Recognition of a Gammaproteobacterial Protein by a Nanobody

The target was a cytoplasmic protein from Gammaproteobacteria, or possibly one domain of it. Its site consisted mostly of loops, mixing charged, polar and hydrophobic residues. All structures and binding effects described here were predicted by computation, and none was measured.

Target sequence: MENVEKAHGHSANHRREIEKSEICGCFYCLSIFTPKEIVDWCDVYADEVGGLKYGHTAICPKCSIDSVLGSDSGYQITRDFLSQMNSRWF

Starting nanobody: QVQLQESGGGLVQAGGSLRLSCKASGIISGILAMTWYRQAPGKERELVALISRTGYIRTVDSVKGRFTISRDNVQNTVYLEMNNLKPEDTAVYYCNAMRGLYRPDYWGQGTQVTVSS

The predicted pose of the binder on its target:
């Protein structure tokens, strides 16, 4: 069983991690998709390096909930793991 | 800030219908989902129905087929169409706007729905 408690920390302010990921998943609606399918982001603020405002948290392209994990987090993006996350956090 | 104004609650006989409305105003561009919750006396607040920004809908099994959530994007209003009401649907119904899992939600004041037998 993978650690759903620690994985939760990889679902916000994680734009760099998401953009490096090969696959992403939503633990609210359990959909699986590629990073290219993400068209919307929340948690908009200026970053520390560039000062430009942009969204730092991925929004699920299917259900629009900000409950997205990317594979670069080190967690497996499977329906089973996403279901475990859903049960713990929803 | 987001303000939520609920309306449409009241007293109705079992088998009857009501339509709840929740009008959102203020800075609404960041809302990811609108949700109806309810809380019956002595019970925890529970999700009834959600409609997300993409139009994804979730409805709790106990009201599936009887309650329908919908949205009017021109009026920035979310509706809960409640049909075949039962006494166990009696509760205060709350409108909720979610801006993100890690940010505080916005809540309406609640509207009482009372279903008499």
């Amino acid at each position: 069983m993978e650690n759903v408690e620690k994985a939760h920390g990889h679902s916000a302010n994680h734009r760099r991690e998401i953009e490096k990921s090969e696959i992403c998943g939503c633990f609210y609606c359990l959909s699986i998709f590629t990073p290219k399918e993400i068209v919307d982001w929340c948690d908009v603020y200026a970053d520390e390096v560039g000062g430009l405002k942009y969204g730092h948290t991925a929004i699920c392209p299917k259900c629009s909930i900000d409950s997205v994990l990317g594979s670069d987090s080190g967690y497996q993006i499977t329906r089973d793991f996403l279901s475990q996350m859903n049960s713990r956090w929803f | 800030q987001v303000q939520l104004q609920e309306s449409g609650g009241g007293l109705v006989q079992a088998g009857g219908s009501l339509r709840l409305s929740c009008k959102a105003s203020g800075i609404i561009s960041g809302i990811l989902a609108m949700t109806w919750y309810r809380q019956a006396p002595g019970k925890e607040r529970e999700l009834v129905a959600l409609i997300s920004r993409t139009g994804y809908i979730r409805t709790v099994d106990s009201v599936k087929g009887r309650f329908t959530i919908s949205r009017d994007n021109v009026q920035n209003t979310v509706y809960l169409e409640m049909n075949n009401l039962k006494p166990e649907d009696t509760a205060v119904y709350y409108c909720n706007a979610m801006r993100g899992l890690y940010r505080p939600d916005y809540w309406g004041q609640g509207t009482q729905v009372t279903v008499s037998s």

Residues are numbered sequentially along each chain, without an antibody numbering scheme. The nanobody's CDR2 loop initially faced the target's Tyr28, Cys29, Asp40 and Lys62 to Ser64, with CDR1 alongside. CDR3 reached the target's His8, Ser11, Ala12, Asp43, Ile65 to Ser67 and Phe90. Each variant was built from, and compared with, the best design so far, called the baseline. Replacements always refer to the binder.

Taken together, Y56W, R58K and Y102H were predicted to favor binding, and became part of the baseline. In CDR2, the broader ring of Trp56 kept tyrosine's contacts with the target's Tyr28, Cys29 and Cys63 and added Lys62. Lys58 stayed against Tyr28 without arginine's hydrogen bond. In CDR3, His102 retained only the target's Ala12, giving up hydrogen bonds to His8 and Ser11. Better packing may have outweighed the lost bonds.

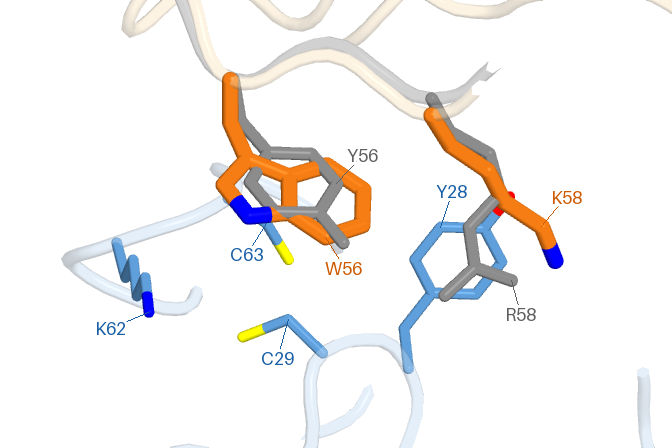
Y56W and R58K beside target Tyr28, Cys29, Lys62 and Cys63, with old side chains gray, new ones orange and target residues blue. In every panel, a dashed line is a polar contact in that particular model; a bond that most other predictions lack is treated as absent in the text.

For W56F, K58H and R103Y, the prediction was much worse binding. The smaller Phe56 lost the target's Lys62, and His58 only grazed Tyr28. In CDR3, neutral Tyr103 exchanged a salt bridge with the target's Asp43 for a hydrogen bond and packing. Reduced coverage around Tyr28 was one plausible cause.

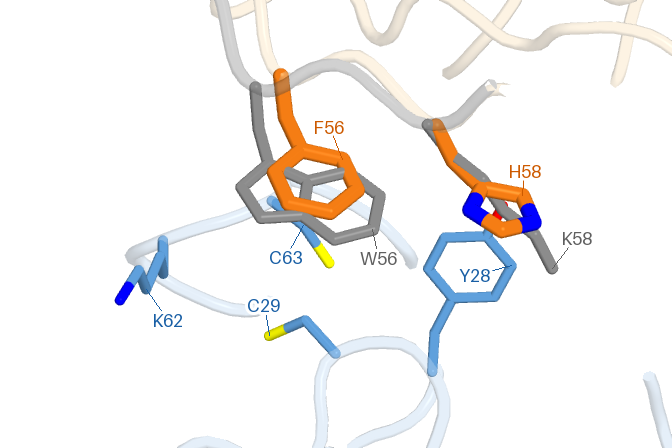
W56F and K58H near target Tyr28, Cys29, Lys62 and Cys63.

The computed effect of L50F was strongly negative. Leu50, in CDR2, had rested against the target's Tyr28, and with phenylalanine no reliable complex was obtained. A rigid ring may have fitted poorly where the branched aliphatic chain had sat.

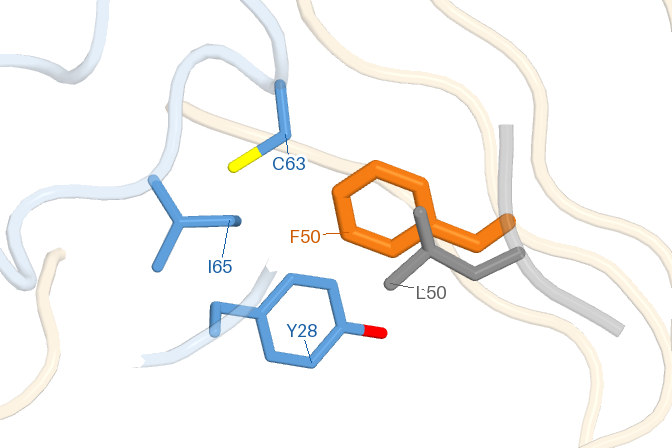
L50F with target Tyr28, Cys63 and Ile65.

A33D, R53N and T54N were introduced, and predicted binding fell steeply, with no dependable binding geometry. Asp33 brought a charge into CDR1, where alanine had skimmed the target's hydrophobic Ile65. In CDR2, Asn53 could not reproduce arginine's salt bridge to Asp40, and Asn54 replaced a threonine bonded to the backbone of Lys62.

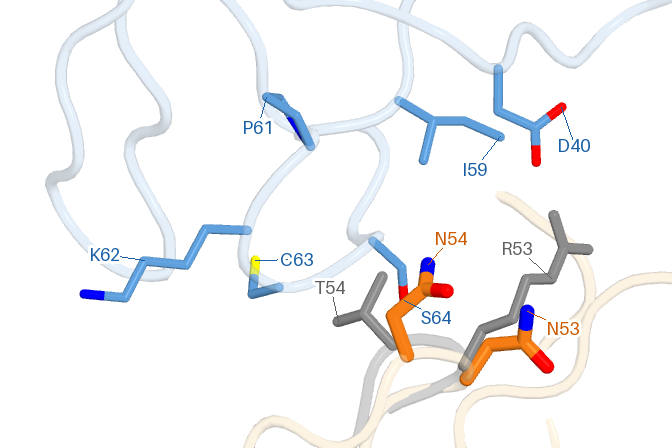
T54N and R53N, overlaid on the baseline pose, near target Asp40 and Pro61 to Ser64.

A variant with W56Y, H102Y and P104G was expected to fall far short of the baseline. Tyr56 lost the target's Tyr28 and Lys62, while Tyr102 recovered hydrogen bonds to His8 and Ser11. Neither residue at CDR3 position 104 held a steady contact, but glycine may have loosened a loop that proline had stiffened.

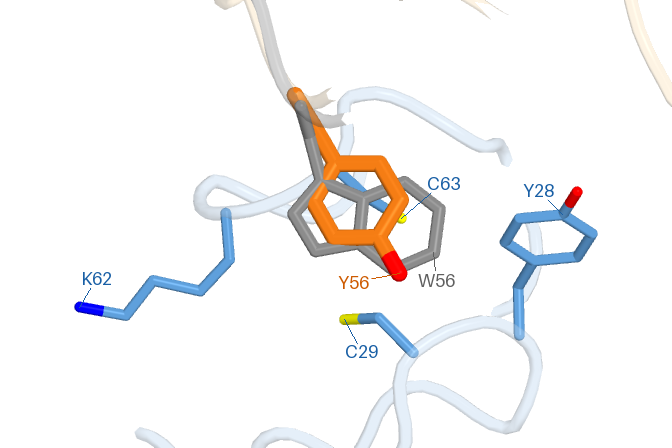
W56Y beside target Tyr28, Cys29, Lys62 and Cys63.

In combination, R53N, T54E and L101H appeared strongly to disfavor binding, and the model found no convincing complex. The salt bridge partner of the target's Asp40 was again removed, and Glu54 placed a charge where threonine had bonded to backbone. In CDR3, polar histidine replaced a leucine nestled against the target's Phe27, Ile65 and Phe90.

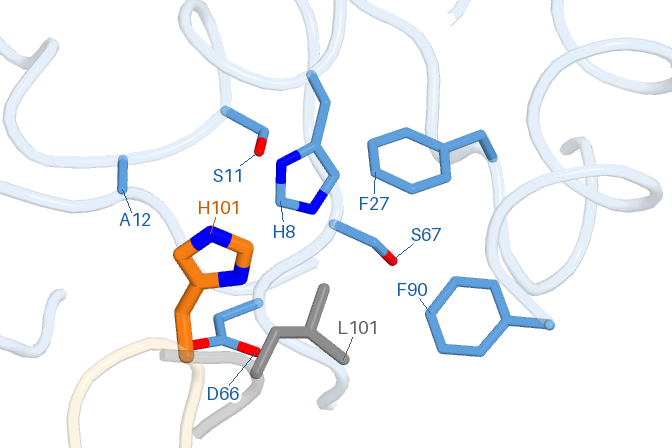
L101H among target residues including Phe27, Asp66, Ser67 and Phe90.

With K58R, M98G and H102Y, the computed verdict was far worse, and the docking was uncertain. Arg58 and Tyr102 had both been accommodated in the starting design, so suspicion fell on Gly98. It removed the CDR3 methionine side chain that had covered the target's Ile65, although this replacement was not tested alone.

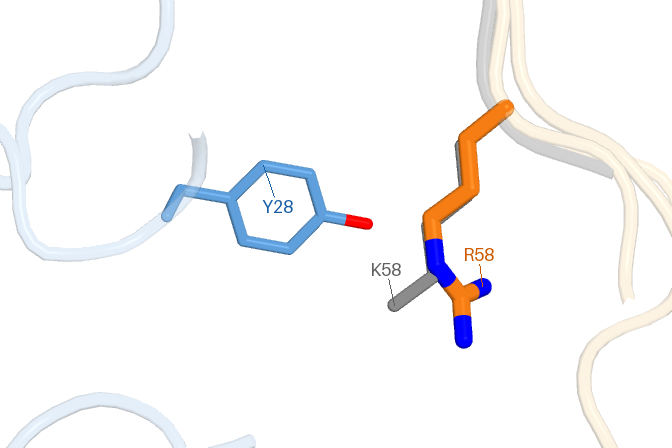
K58R, overlaid on the baseline pose, beside target Tyr28.

The predicted effect of G100K was sharply negative. Gly100, in CDR3, had only brushed the target's Asp66. Lysine might seem suited to an acidic neighbor, yet no credible complex emerged. The loop may have needed glycine's small size or backbone freedom.

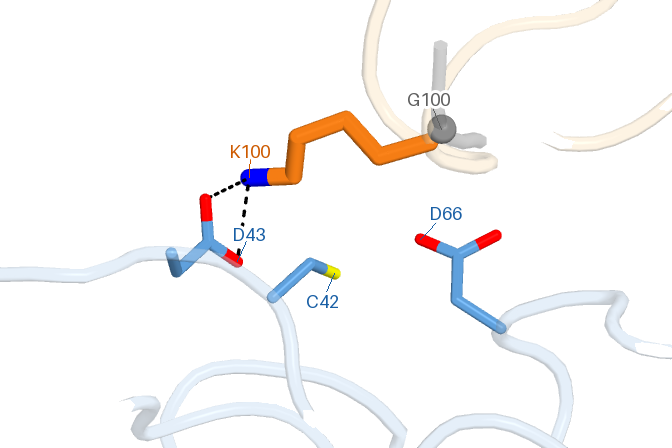
G100K near target Cys42, Asp43 and Asp66.

L32R, A33L and T54I were applied, and the modelled result was a large decline, without a trustworthy pose. In CDR1, Leu32 had lain against the target's Asp66 and bonded through its backbone to Ser64. Arg32 and Leu33 both added bulk there, possibly causing crowding, while Ile54 lacked threonine's hydroxyl for hydrogen bonding near Lys62.

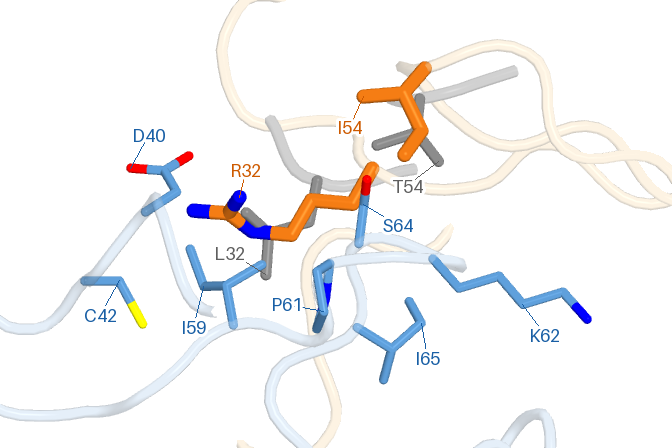
L32R and T54I near target Asp40, Cys42, Ile59, Lys62 and Ser64.

With L101I, the baseline was predicted to be outperformed, and the replacement was kept. Isoleucine gave up the target's Ile65 but preserved contact with Phe27, Asp66, Ser67 and Phe90, including the backbone hydrogen bond to Asp66. The binder's His102 gained contact with His8, and its Thr54 with Ser64. Branching closer to the backbone may have seated the loop better while remaining hydrophobic.

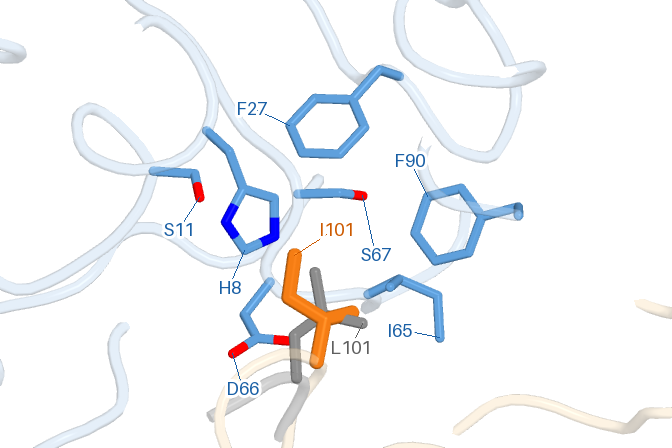
L101I among target Phe27, Ile65, Asp66, Ser67 and Phe90.

Together, L50M, G100H and I101Q appeared to weaken predicted binding greatly, leaving the pose unresolved. Met50 changed the shape presented to the target's Tyr28, His100 added bulk in place of glycine, and Gln101 put a polar amide where isoleucine had met aromatic rings. Any of these could have contributed.

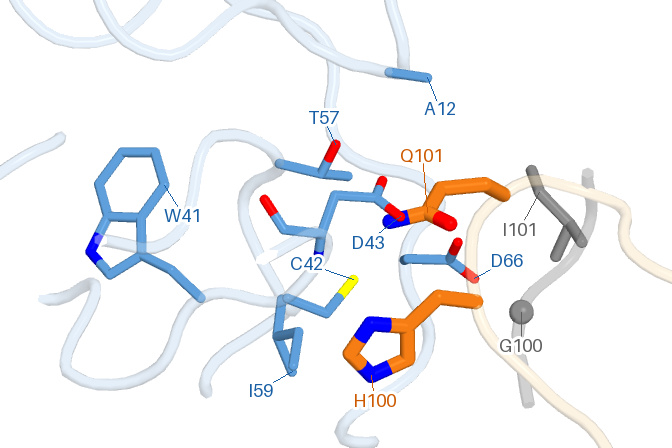
I101Q and G100H, overlaid on the baseline pose, near target Ala12, Cys42, Asp43 and Asp66.

For L50N, S52T and R53M, the forecast was much worse. Asn50 added a hydrogen bond to the target's Tyr28. In CDR2, Thr52 kept serine's bond to the Cys63 backbone but lost that to Ser64. Uncharged Met53 forfeited both the Asp40 salt bridge and a backbone bond to Ser64, losses that the new contacts apparently did not repay.

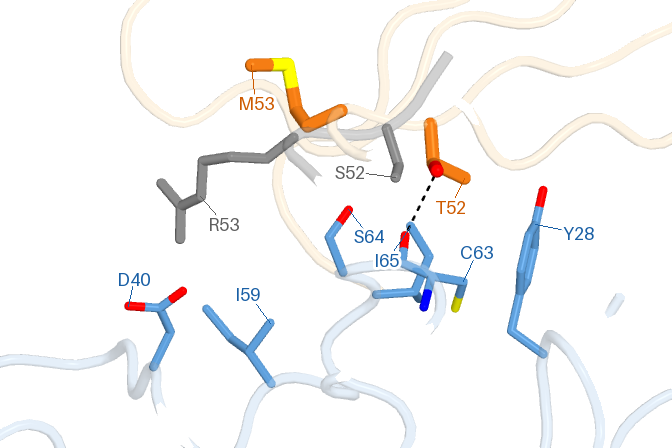
S52T and R53M near target Asp40, Cys63, Ser64 and Ile65.

The modelled effect of L32I, I101L and H102Y was strongly negative. Ile32 shifted from the target's Asp66 to Ile65, Leu101 traded Phe27 for Ile65, and the binder's Met98 lost its hold on Ile65. Tyr102 added a hydrogen bond to His8. Disturbed hydrophobic packing may have mattered more than that bond.

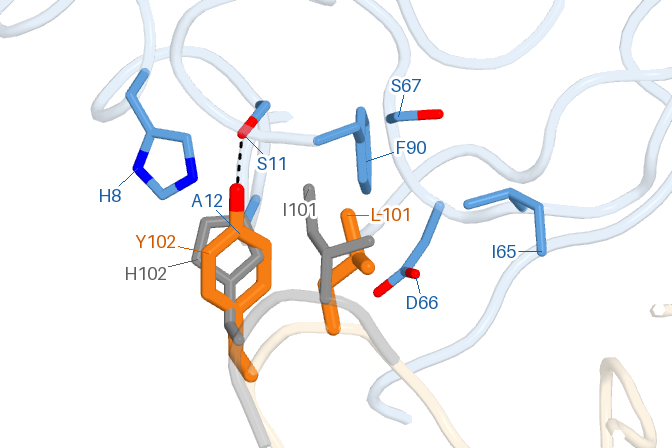
I101L and H102Y with target His8, Ser11, Ala12, Asp66 and Phe90.

I101S was introduced alone, and predicted binding dropped markedly. Serine formed additional hydrogen bonds with the target's Asp66 and still touched Phe90, but lost Phe27 and Ser67. This suggested that filling the space between the aromatic rings was worth more than polar bonding.

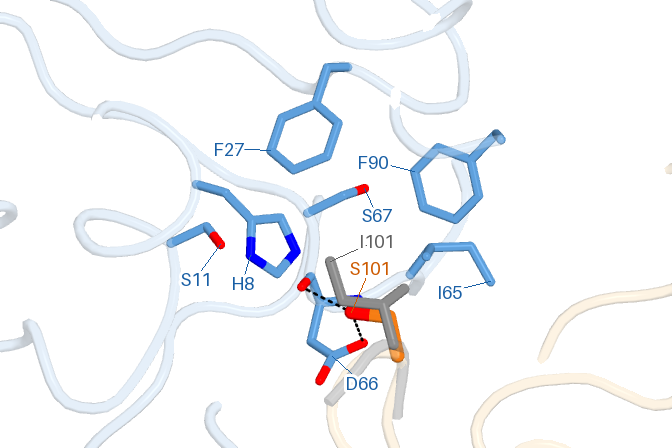
I101S among target Phe27, Asp66, Ser67 and Phe90.

Against a variant with L50V, S52M and T54N, the baseline was expected to remain much the better binder. The shorter Val50 no longer reached the target's Tyr28. Met52, lacking a hydroxyl, lost the bonds to Cys63 and Ser64. Asn54 bonded to Ser64 instead of Lys62, and the binder's Leu32 and Arg53 lost their backbone bonds to Ser64.

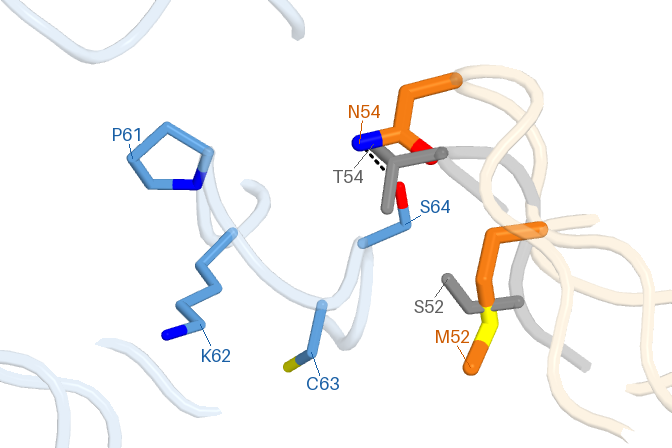
T54N and S52M beside target Pro61 to Ser64.

Taken together, I28T, T54N and R103H were predicted to favor binding, and all were carried forward. Asn54 now bonded to the backbone of the target's Pro61 and Lys62 and to Ser64, while the binder's Leu32, Ser52 and Arg53 relinquished their bonds to Ser64. His103 held Asp43 by a hydrogen bond in place of the salt bridge, and CDR1 position 28 made no steady contact before or after. Asparagine's amide, both donor and acceptor, plausibly suited this exposed backbone. Its earlier poor showings had come with Ser52 or Arg53 replaced, so any benefit probably depended on its neighbors.

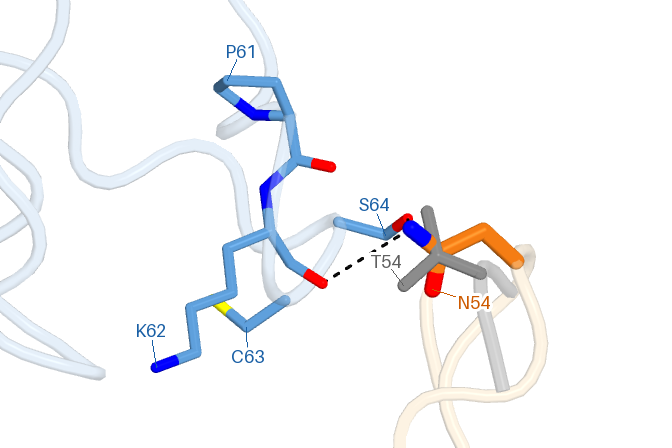
T54N beside target Pro61, Lys62, Cys63 and Ser64.

For S52E, the prediction was far worse, with no well-defined complex. Ser52 had made a hydrogen bond to the backbone of the target's Cys63. Glutamate, longer and negatively charged, was probably unable to fit there or donate that bond.

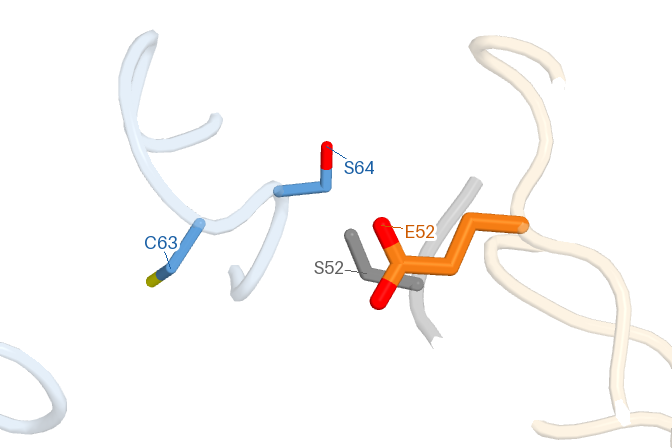
S52E beside target Cys63 and Ser64.

On the updated baseline, the computed effect of L50F was again strongly negative. This time a pose was obtained, in which Phe50 met the target's Ile65 instead of Tyr28, and the binder's Lys58 also lost Tyr28. This supported the inference that the ring disrupted packing around that tyrosine.

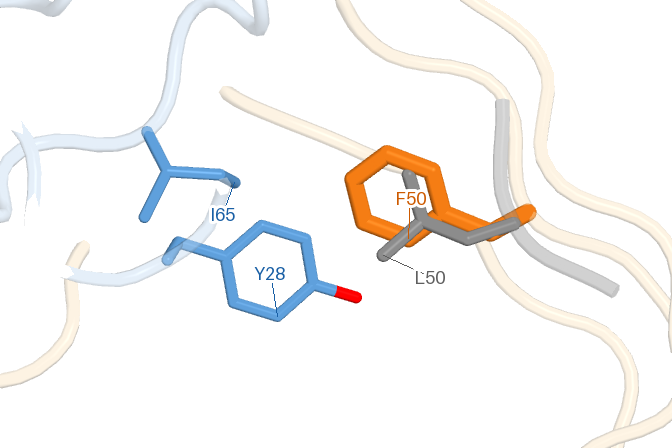
L50F with target Tyr28 and Ile65.

L32F was introduced, and the predicted outcome was a steep decline, with the complex poorly determined. Leu32 had leaned against the target's Asp66. That contact alone did not explain the result, though the larger ring may have lacked room.

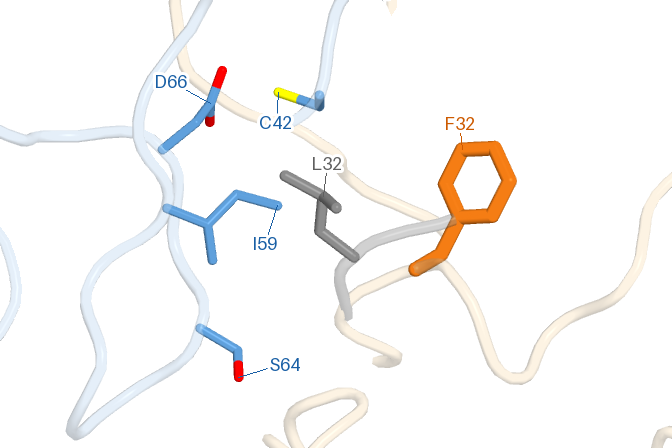
L32F, overlaid on the baseline pose, near target Cys42, Ile59, Ser64 and Asp66.

The best design overall combined I28T, T54N, Y56W, R58K, L101I, Y102H and R103H. It was predicted to bind far better than the starting nanobody, with a confidently modelled interface.

Final nanobody: QVQLQESGGGLVQAGGSLRLSCKASGITSGILAMTWYRQAPGKERELVALISRNGWIKTVDSVKGRFTISRDNVQNTVYLEMNNLKPEDTAVYYCNAMRGIHHPDYWGQGTQVTVSS

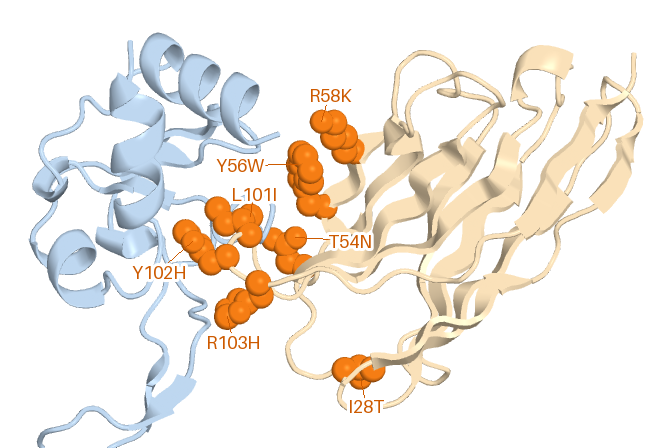
The final complex, with the target pale blue, the binder pale orange and side chains differing from the start as orange spheres.

The predictions favored an interface carried by CDR2 and CDR3. Around the target's Tyr28, they preferred leucine at binder position 50, a broad tryptophan at 56 and lysine at 58. Along the target's Pro61 to Ser64, they favored compact hydrogen-bonding residues, Ser52 and Asn54, with Arg53 pairing with Asp40. In CDR3, they favored hydrophobic Met98 against Ile65, branched Ile101 against Phe27 and Phe90, and histidines at 102 and 103 facing Ser11 and Asp43. Apart from Leu50, Ser52 and Ile101, these preferences rested on combined replacements and were less certain.

The clearest things to avoid, according to the predictions, were aromatic rings at binder positions 32 and 50, long charged side chains in place of Ser52 or Gly100, and a small polar residue at 101. Extra hydrogen bonds did not appear to compensate for lost hydrophobic fit.